A phenylalanine on a short helix near the N-terminus of the target offers a ring around which a binder can gather its side chains. The target is the bacterial excreted virulence factor EspC (type VII ESX, diderm), and its partner here is a 65-residue minibinder. Every structure below is predicted, and every verdict on binding is computed from those structures rather than measured.

Target sequence: MGLFKKARDAAQQGMVHVHGAGPIDPAAFGGPSTRSVAADDPIWAPINGISLQDYAALARDAQARGVTDEAGMIALGSERGWDPADTKAALDGWVQRMGQSMAVGQQFRTLLGY

Starting design: SKGFQIYFNSQLTKLFKEMKEASRPRVLRKYPGLTDAQLEEALTKYSNRMEHRKKVLVFPDSAKQ

Co-folded model of the target and the binder:
């Protein structure tokens, strides 16, 4: 069971199997990239001054206080001095970046402390 | 678990629904012989897989279910 077999098995696990059409390459779907991301990549740039670290801090606050919806998340941002529109854009934007790159979601998990 | 997880999971569901629809023309372009049913099966399977992977990545305890 060498590294070559592990790499092959991982690639095959990515295929989407469709009745009557066989395997479809997941690259066709344009889902989140699994490539590593450099620390200086633009994907890490704050959104309206709100970094991923800030988003994680809001998330921890929300969990501690039982906040479950967007209005509550925006209110937590207001406690930090952020305009509601700026906060909403950052909330949406960080989730969208997680849709672009698995690395963003992985870093978010790390910042949450899991 | 109450709190952020509920908010975040709803945002992921919305994200992957949007990504599923954005993927539709791309998948059909690469696989033009798919029937409507085959295309829908492909899009749904991929979307469900990616949503589940992201939920598990961020909230590992959900993987035990």
């Amino acid at each position: 069971m060498g590294l070559f077999k592990k790499a092959r098995d991982a690639a095959q696990q990515g295929m989407v199997h469709v009745h009557g059409a066989g395997p479809i390459d997941p690259a066709a779907f344009g889902g989140p990239s699994t490539r590593s991301v450099a620390a200086d990549d633009p994907i890490w740039a704050p959104i309206n001054g709100i970094s991923l670290q800030d988003y994680a801090a809001l998330a921890r606050d929300a969990q501690a206080r039982g906040v479950t919806d967007e209005a509550g998340m925006i209110a937590l941002g207001s406690e930090r001095g952020w305009d509601p529109a700026d906060t909403k854009a950052a909330l949406d934007g960080w989730v969208q970046r997680m849709g672009q790159s698995m690395a963003v979601g992985q870093q978010f998990r790390t910042l949450l402390g899991y | 678990s109450k709190g952020f997880q509920i908010y975040f999971n709803s945002q992921l569901t919305k994200l992957f629904k949007e990504m599923k629809e954005a993927s539709r023309p791309r998948v059909l372009r690469k696989y033009p012989g798919l029937t409507d049913a085959q295309l829908e099966e492909a899009l749904t399977k991929y979307s469900n897989r990616m949503e589940h992977r992201k939920k598990v990545l961020v909230f590992p305890d959900s993987a035990k279910q």

That phenylalanine is target F29, enclosed by S23 and V27 of the binder's first helix and A42, L43 and Y46 of its second. Elsewhere, binder F4 and F8 lie against a largely hydrophobic surface that includes target Y55, M73, V95, M98 and F108. Polar side chains of the second helix hydrogen-bond to the target backbone between G14 and G20.

Trial 1 makes the edits L28R, Y31N and V56I, and predicted affinity is essentially unchanged. Binder positions 28 and 56 have no stable contact before or after. In the binder's connecting loop, N31 still touches target I24 but lacks the tyrosine's contact with A28 and its hydrogen bond to the D25 backbone. The starting design remains the running best.

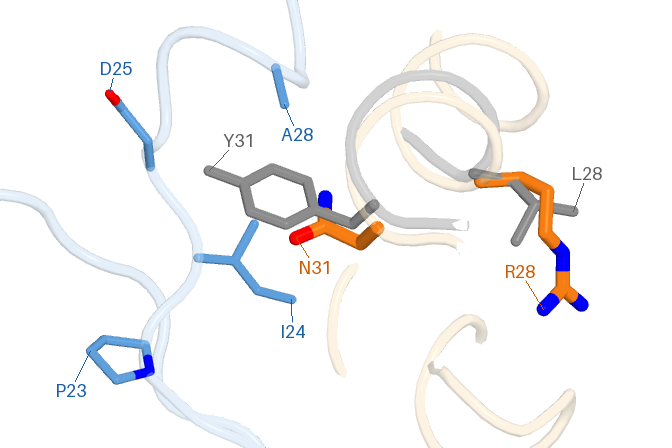
Y31N and L28R, with old side chains in gray, new ones in orange, and target P23, I24, D25 and A28 in blue. The close-ups each come from a single predicted structure, whose polar contacts are dashed; a bond that most other predictions lack is treated as absent in the text.

Trial 2 pairs Y7I with Y31N, and the modelled interface improves. Early in the first helix, isoleucine keeps the tyrosine's contacts with target T68, D69 and M73, trades E70 for V67, and loses a backbone hydrogen bond to T68. Binder N31 only grazes the target, while binder Q11 gains a hydrogen bond to target D92 and binder F16 meets target P32. Neither edit can be credited alone, and both are carried forward.

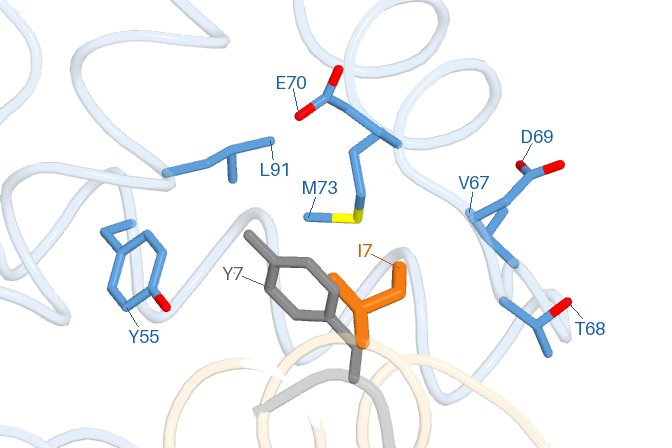
Y7I beside target V67, T68, D69, E70 and M73.

In trial 3, K54L is predicted to stabilize the complex. This second-helix lysine touches target M98 in the starting design but has no lasting contact in the running best. Leucine rests against M98, and a nonpolar side chain plausibly suits that methionine better than a charge that is costly to remove from water. The edit is kept.

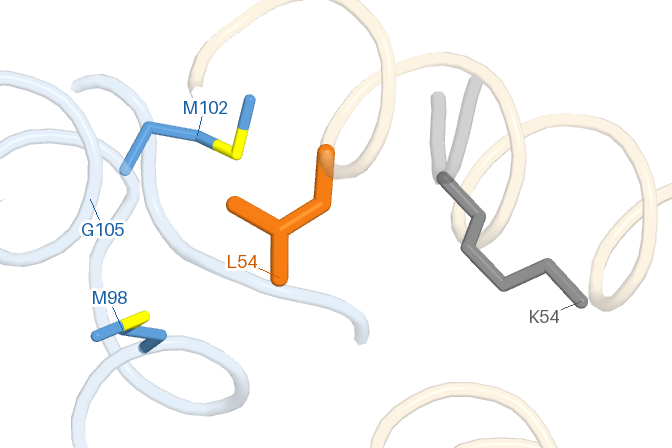
K54L near target M98, M102 and G105, with the old binder laid onto the new pose.

Trial 4 introduces T44D, which leaves predicted affinity about where it was. Neither threonine nor aspartate at this second-helix position holds a contact with the target, which probably explains why the added charge matters little. The edit is not kept.

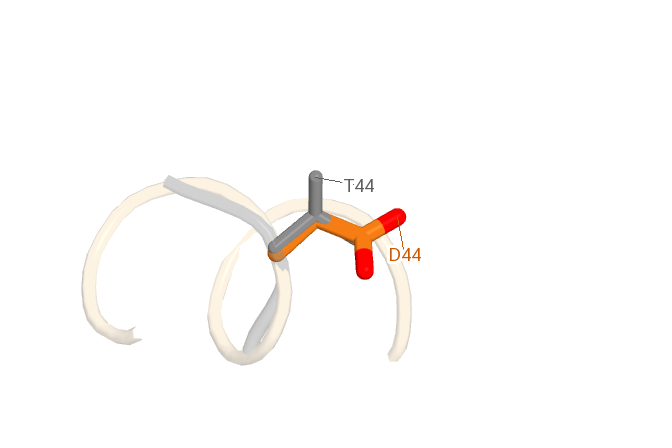
T44D, with no target residue close enough to be drawn.

With S23A and V58K in trial 5, the modelled interface deteriorates sharply. Binder A23 touches target F29 just as serine does. At the end of the second helix, however, lysine abandons the valine's contacts with target G105 and F108 for Y114, and neighbouring binder L57 loses target G105 and Q106. A long, charged side chain may fit the valine's site poorly, although the pair does not isolate this effect. Both edits are dropped.

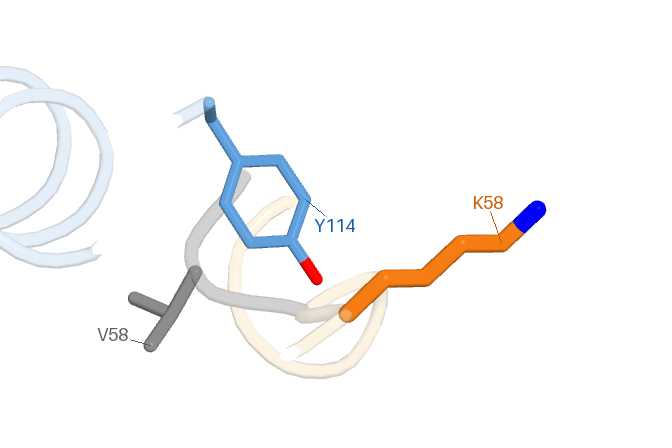
V58K and target Y114, with the old binder laid onto the new pose.

Trial 6 combines L43V, R49H and L54N, and predicted affinity decreases greatly. Binder V43 still reaches target F29, but histidine loses the arginine's hydrogen bonds to the backbone of target G14 and M15. Asparagine merely brushes target M98, where leucine sits snugly. Either the shorter reach at binder position 49 or the polarity at 54 could be responsible, and the running best stands.

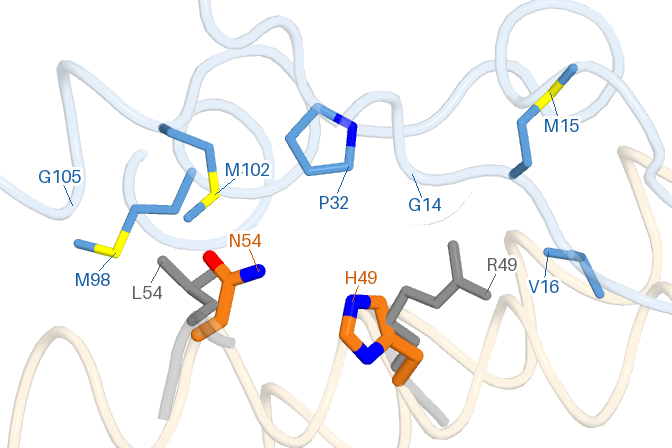
R49H and L54N with target G14, M15, V16, P32, M98 and M102.

The edits of trial 7, V27A and P60W, are predicted to destabilize the complex. In the first helix, alanine retains target F29 but loses A28, and adjacent binder R26 loses its hydrogen bond to the A28 backbone. Near the binder's C-terminus, the proline only skims target R109, and tryptophan finds no steady partner. Thinner packing or an altered backbone preference could account for the result. Neither edit is retained.

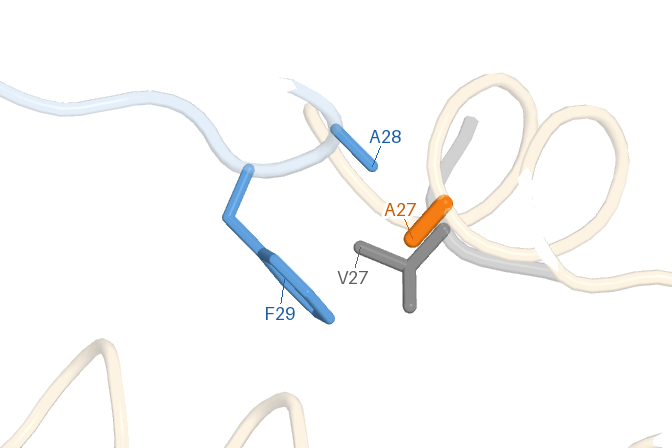
V27A beside target A28 and F29.

Trial 8 brings together Q11K, L54M and L57F, and the modelled interface deteriorates. Binder K11 forms salt bridges with target E70 and D92 but also lies near the like charge of target K88. Binder M54 and F57 each add contact with target M102, while binder Y46 loses its hold on target G31. The new contacts bring no net benefit, and the set is discarded.

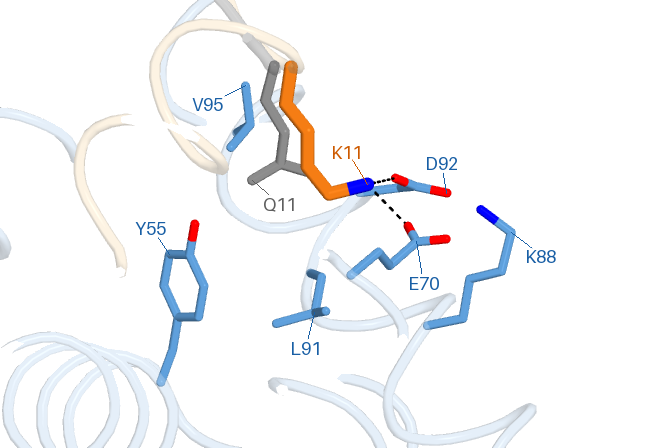
Q11K among target E70, K88, L91, D92 and V95.

In trial 9, L57F is made alone, and predicted affinity decreases. Late in the second helix, the ring keeps the leucine's contacts with target G105 and Q106 and adds M102, while its backbone hydrogen-bonds to target R109. Farther back along that helix, binder A42 loses target F29 and binder Y46 again loses target G31. The larger side chain may shift the helix at the expense of these distant contacts, so leucine stays.

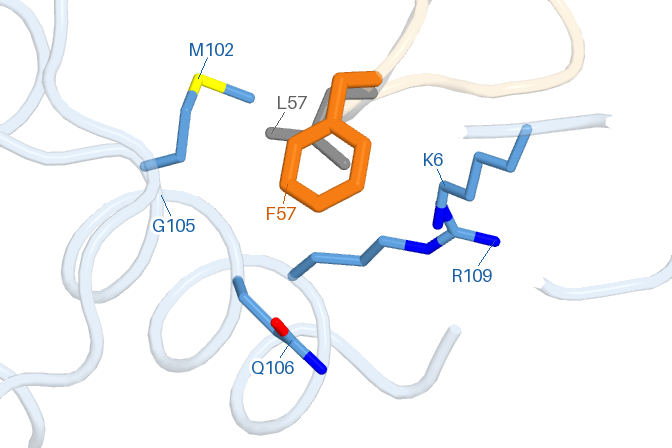
L57F against target M102, G105, Q106 and R109.

Trial 10 makes the edit I7M, and the modelled interface holds level. Methionine keeps target D69 and M73 and exchanges V67 and T68 for E70. This first-helix site seems to accept either a branched or an unbranched hydrophobic side chain. The running best retains isoleucine.

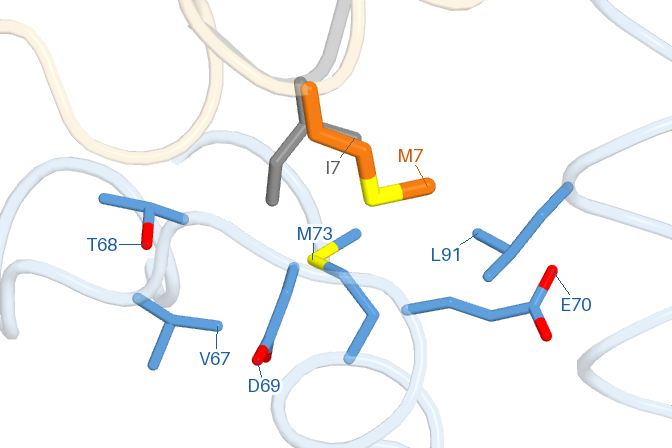
I7M with target V67, T68, D69, E70 and M73.

Q11K, on its own in trial 11, has little effect on predicted affinity. The first-helix glutamine hydrogen-bonds to the backbone of target L91 and touches V95. Lysine keeps V95 and replaces that bond with salt bridges to target E70 and D92, whose value may be offset by desolvation and by nearby target K88. The edit is not adopted. Together with trial 9, this points to L57F as the likelier liability in trial 8.

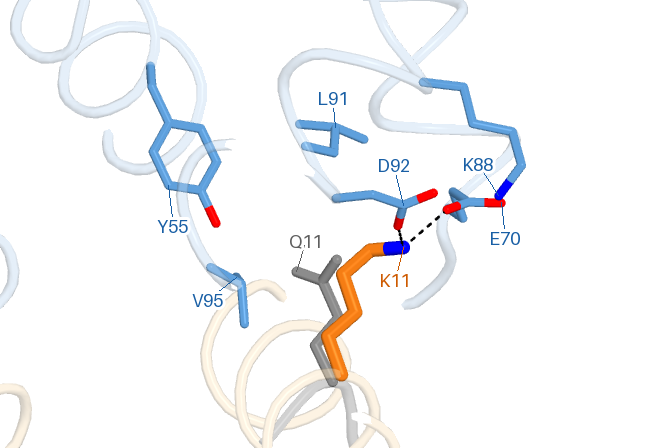
Q11K near target E70, K88, L91 and D92.

Trial 12 introduces F8Q, which is predicted to destabilize the complex severely. The phenylalanine projects from the first helix into a cluster of target V95, M98 and F108. Glutamine keeps only F108 of these, though it adds a hydrogen bond to target Y55. That bond appears to be a poor exchange for burying an aromatic ring among nonpolar side chains, and F8 remains in the binder.

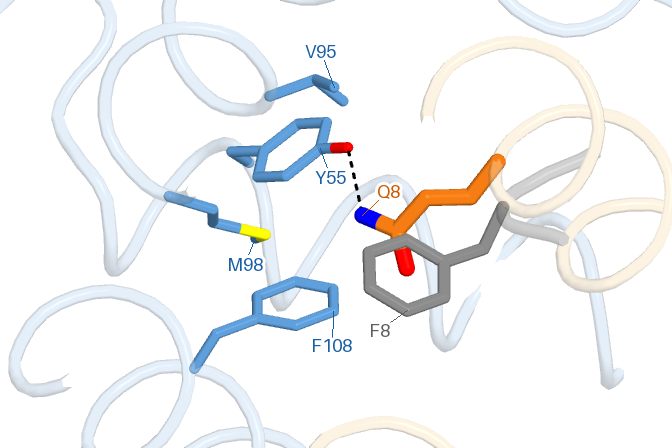
F8Q amid target Y55, V95, M98 and F108.

After E41L in trial 13, predicted affinity is much the same. Leucine preserves this second-helix position's contact with target V18 but cannot make the glutamate's hydrogen bond to the H19 backbone. The bond therefore seems to contribute little on balance. The running best is unchanged.

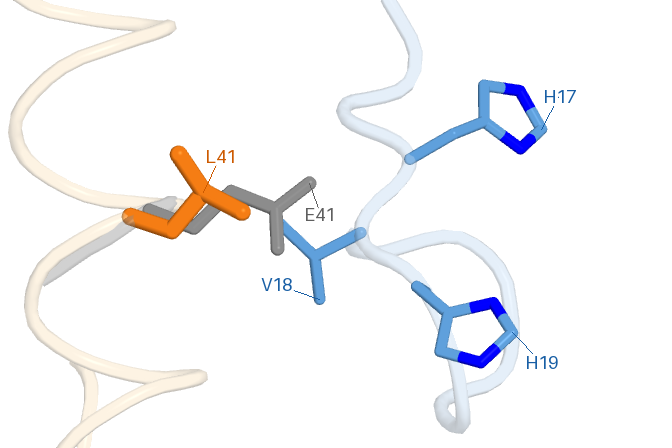
E41L alongside target H17, V18 and H19.

Trial 14 applies L43V, R49M and V58Y, and the modelled interface deteriorates markedly. Binder V43 scarcely reaches target F29, and methionine touches target V16 in place of the arginine's bonds to the backbone. Tyrosine keeps target G105 but leaves F108 for M98, and binder F4 loses its backbone hydrogen bonds to target Q63 and V67. With several regions disturbed, no single edit can be blamed, and none is kept.

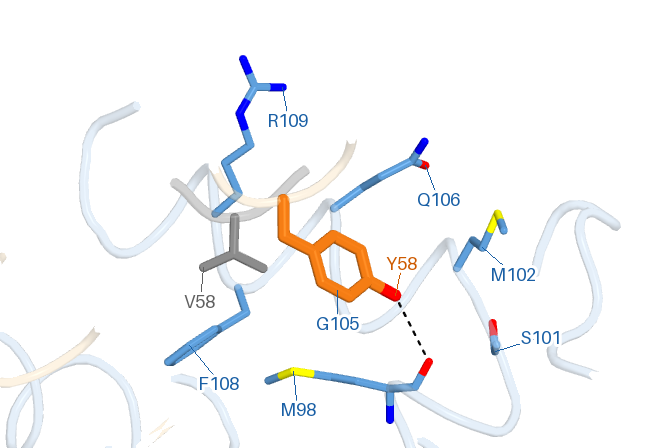
V58Y with target M98, M102, G105 and F108.

In trial 15, R53E is predicted to leave the stability of the complex about the same. The second-helix arginine lies against target M102, which glutamate hardly reaches. Neither forms a salt bridge with the target, which may be why reversing the charge is tolerated. Arginine stays in the running best.

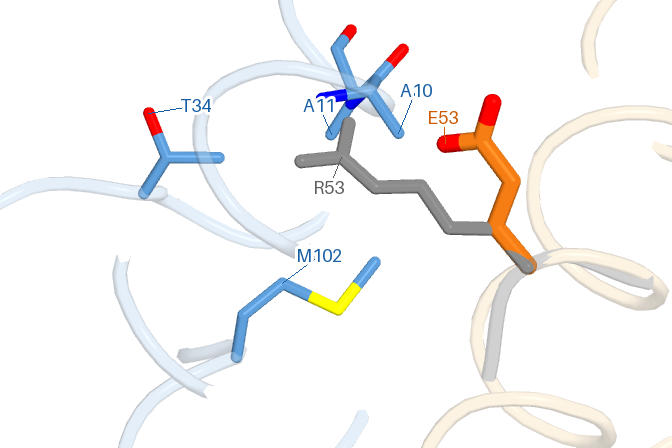
R53E near target A10, A11, T34 and M102.

Trial 16 combines R26E, V27A and L57A, with no appreciable change in predicted affinity. Glutamate touches target A28 but lacks the arginine's hydrogen bonds to the A28 and F29 backbone. Binder A27 loses target A28, and binder A57 gives up target G105 and Q106. New hydrogen bonds from binder S23 and Y46 to the target backbone may compensate, but the contacts do not fully explain the tolerance. These edits are not carried forward.

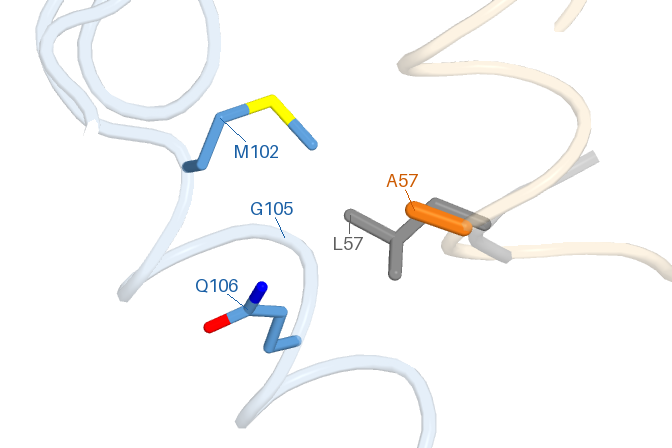
L57A beside target M102, G105 and Q106.

When trial 17 pairs R49M with V58M, predicted affinity decreases steeply. Binder M49 touches target G14, but its side chain cannot donate the arginine's hydrogen bonds. Binder M58 keeps target G105 and F108 and adds R109 and Y114, while binder F4 loses its backbone bond to target V67. Lost hydrogen bonding, extra length at binder position 58, or both may be the cause. The pair is rejected.

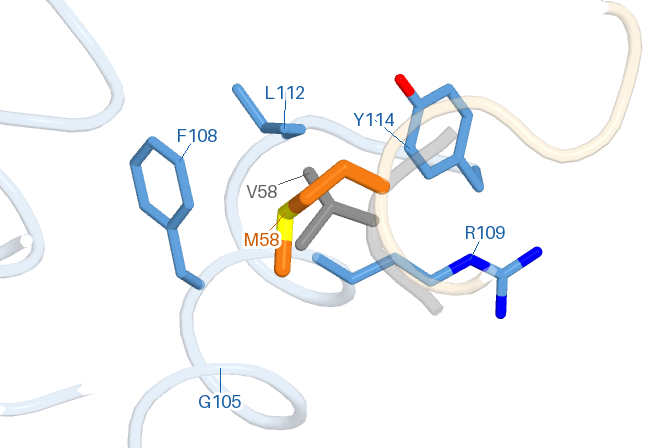
V58M among target G105, F108, R109, L112 and Y114.

Trial 18 makes the edits G3A, I7Y and S47F, and the modelled interface improves. Alanine settles against target G66 and V67, which glycine only grazes, and it may also steady the start of the first helix. The restored tyrosine trades target V67 for E70. In the second helix, phenylalanine replaces a serine that has no steady contact and joins the group around target F29. Each change is chemically plausible, but their contributions are not separated, and all are kept.

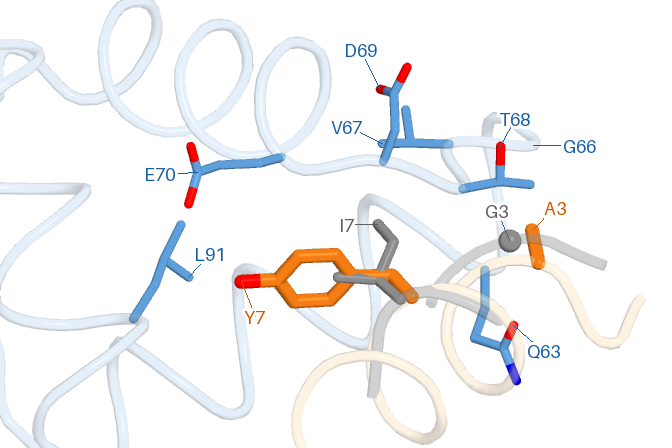
I7Y and G3A with target G66, V67, T68, D69 and E70.

This design is the best overall, with a modelled interface greatly improved over the start. It carries G3A, Y31N, S47F and K54L, while binder position 7 is back to tyrosine.

Final design: SKAFQIYFNSQLTKLFKEMKEASRPRVLRKNPGLTDAQLEEALTKYFNRMEHRLKVLVFPDSAKQ

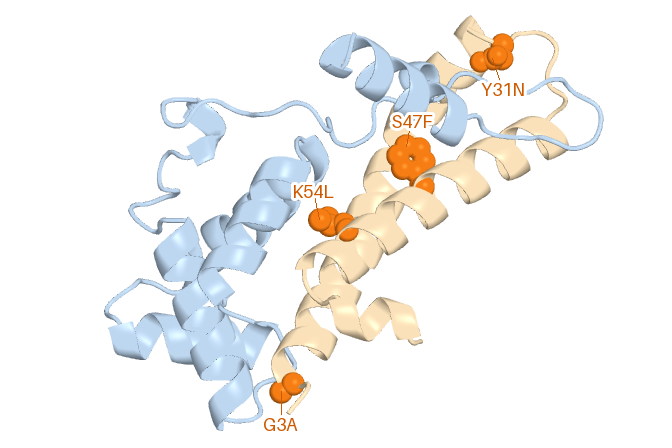
The whole final complex, with the target in pale blue, the binder in pale orange, and side chains that differ from the start as orange spheres.

The predictions favor a binder that covers both hydrophobic regions of this target. On the surface around target V95, M98 and F108, the clearest preferences are for phenylalanine over glutamine at binder position 8 and for leucine over lysine at 54. Binder F4 makes broad contact nearby, though it is never edited, and position 7 accommodates several bulky side chains. Around target F29, the favored design places nonpolar and aromatic binder residues V27, A42, L43, Y46 and F47, with the support for F47 shared with A3 and Y7.

The predictions also favor keeping binder R49, a long hydrogen-bond donor that reaches the backbone at target G14, and the compact binder V58 against target G105 and F108. Every design that replaces either fares far worse, although always with other edits present. The changes to avoid are a polar replacement for the ring at binder position 8, phenylalanine at 57, and probably long or bulky side chains at 58. An added salt bridge or contact does not by itself increase predicted affinity, so each local gain has to be weighed against what the rest of the interface gives up.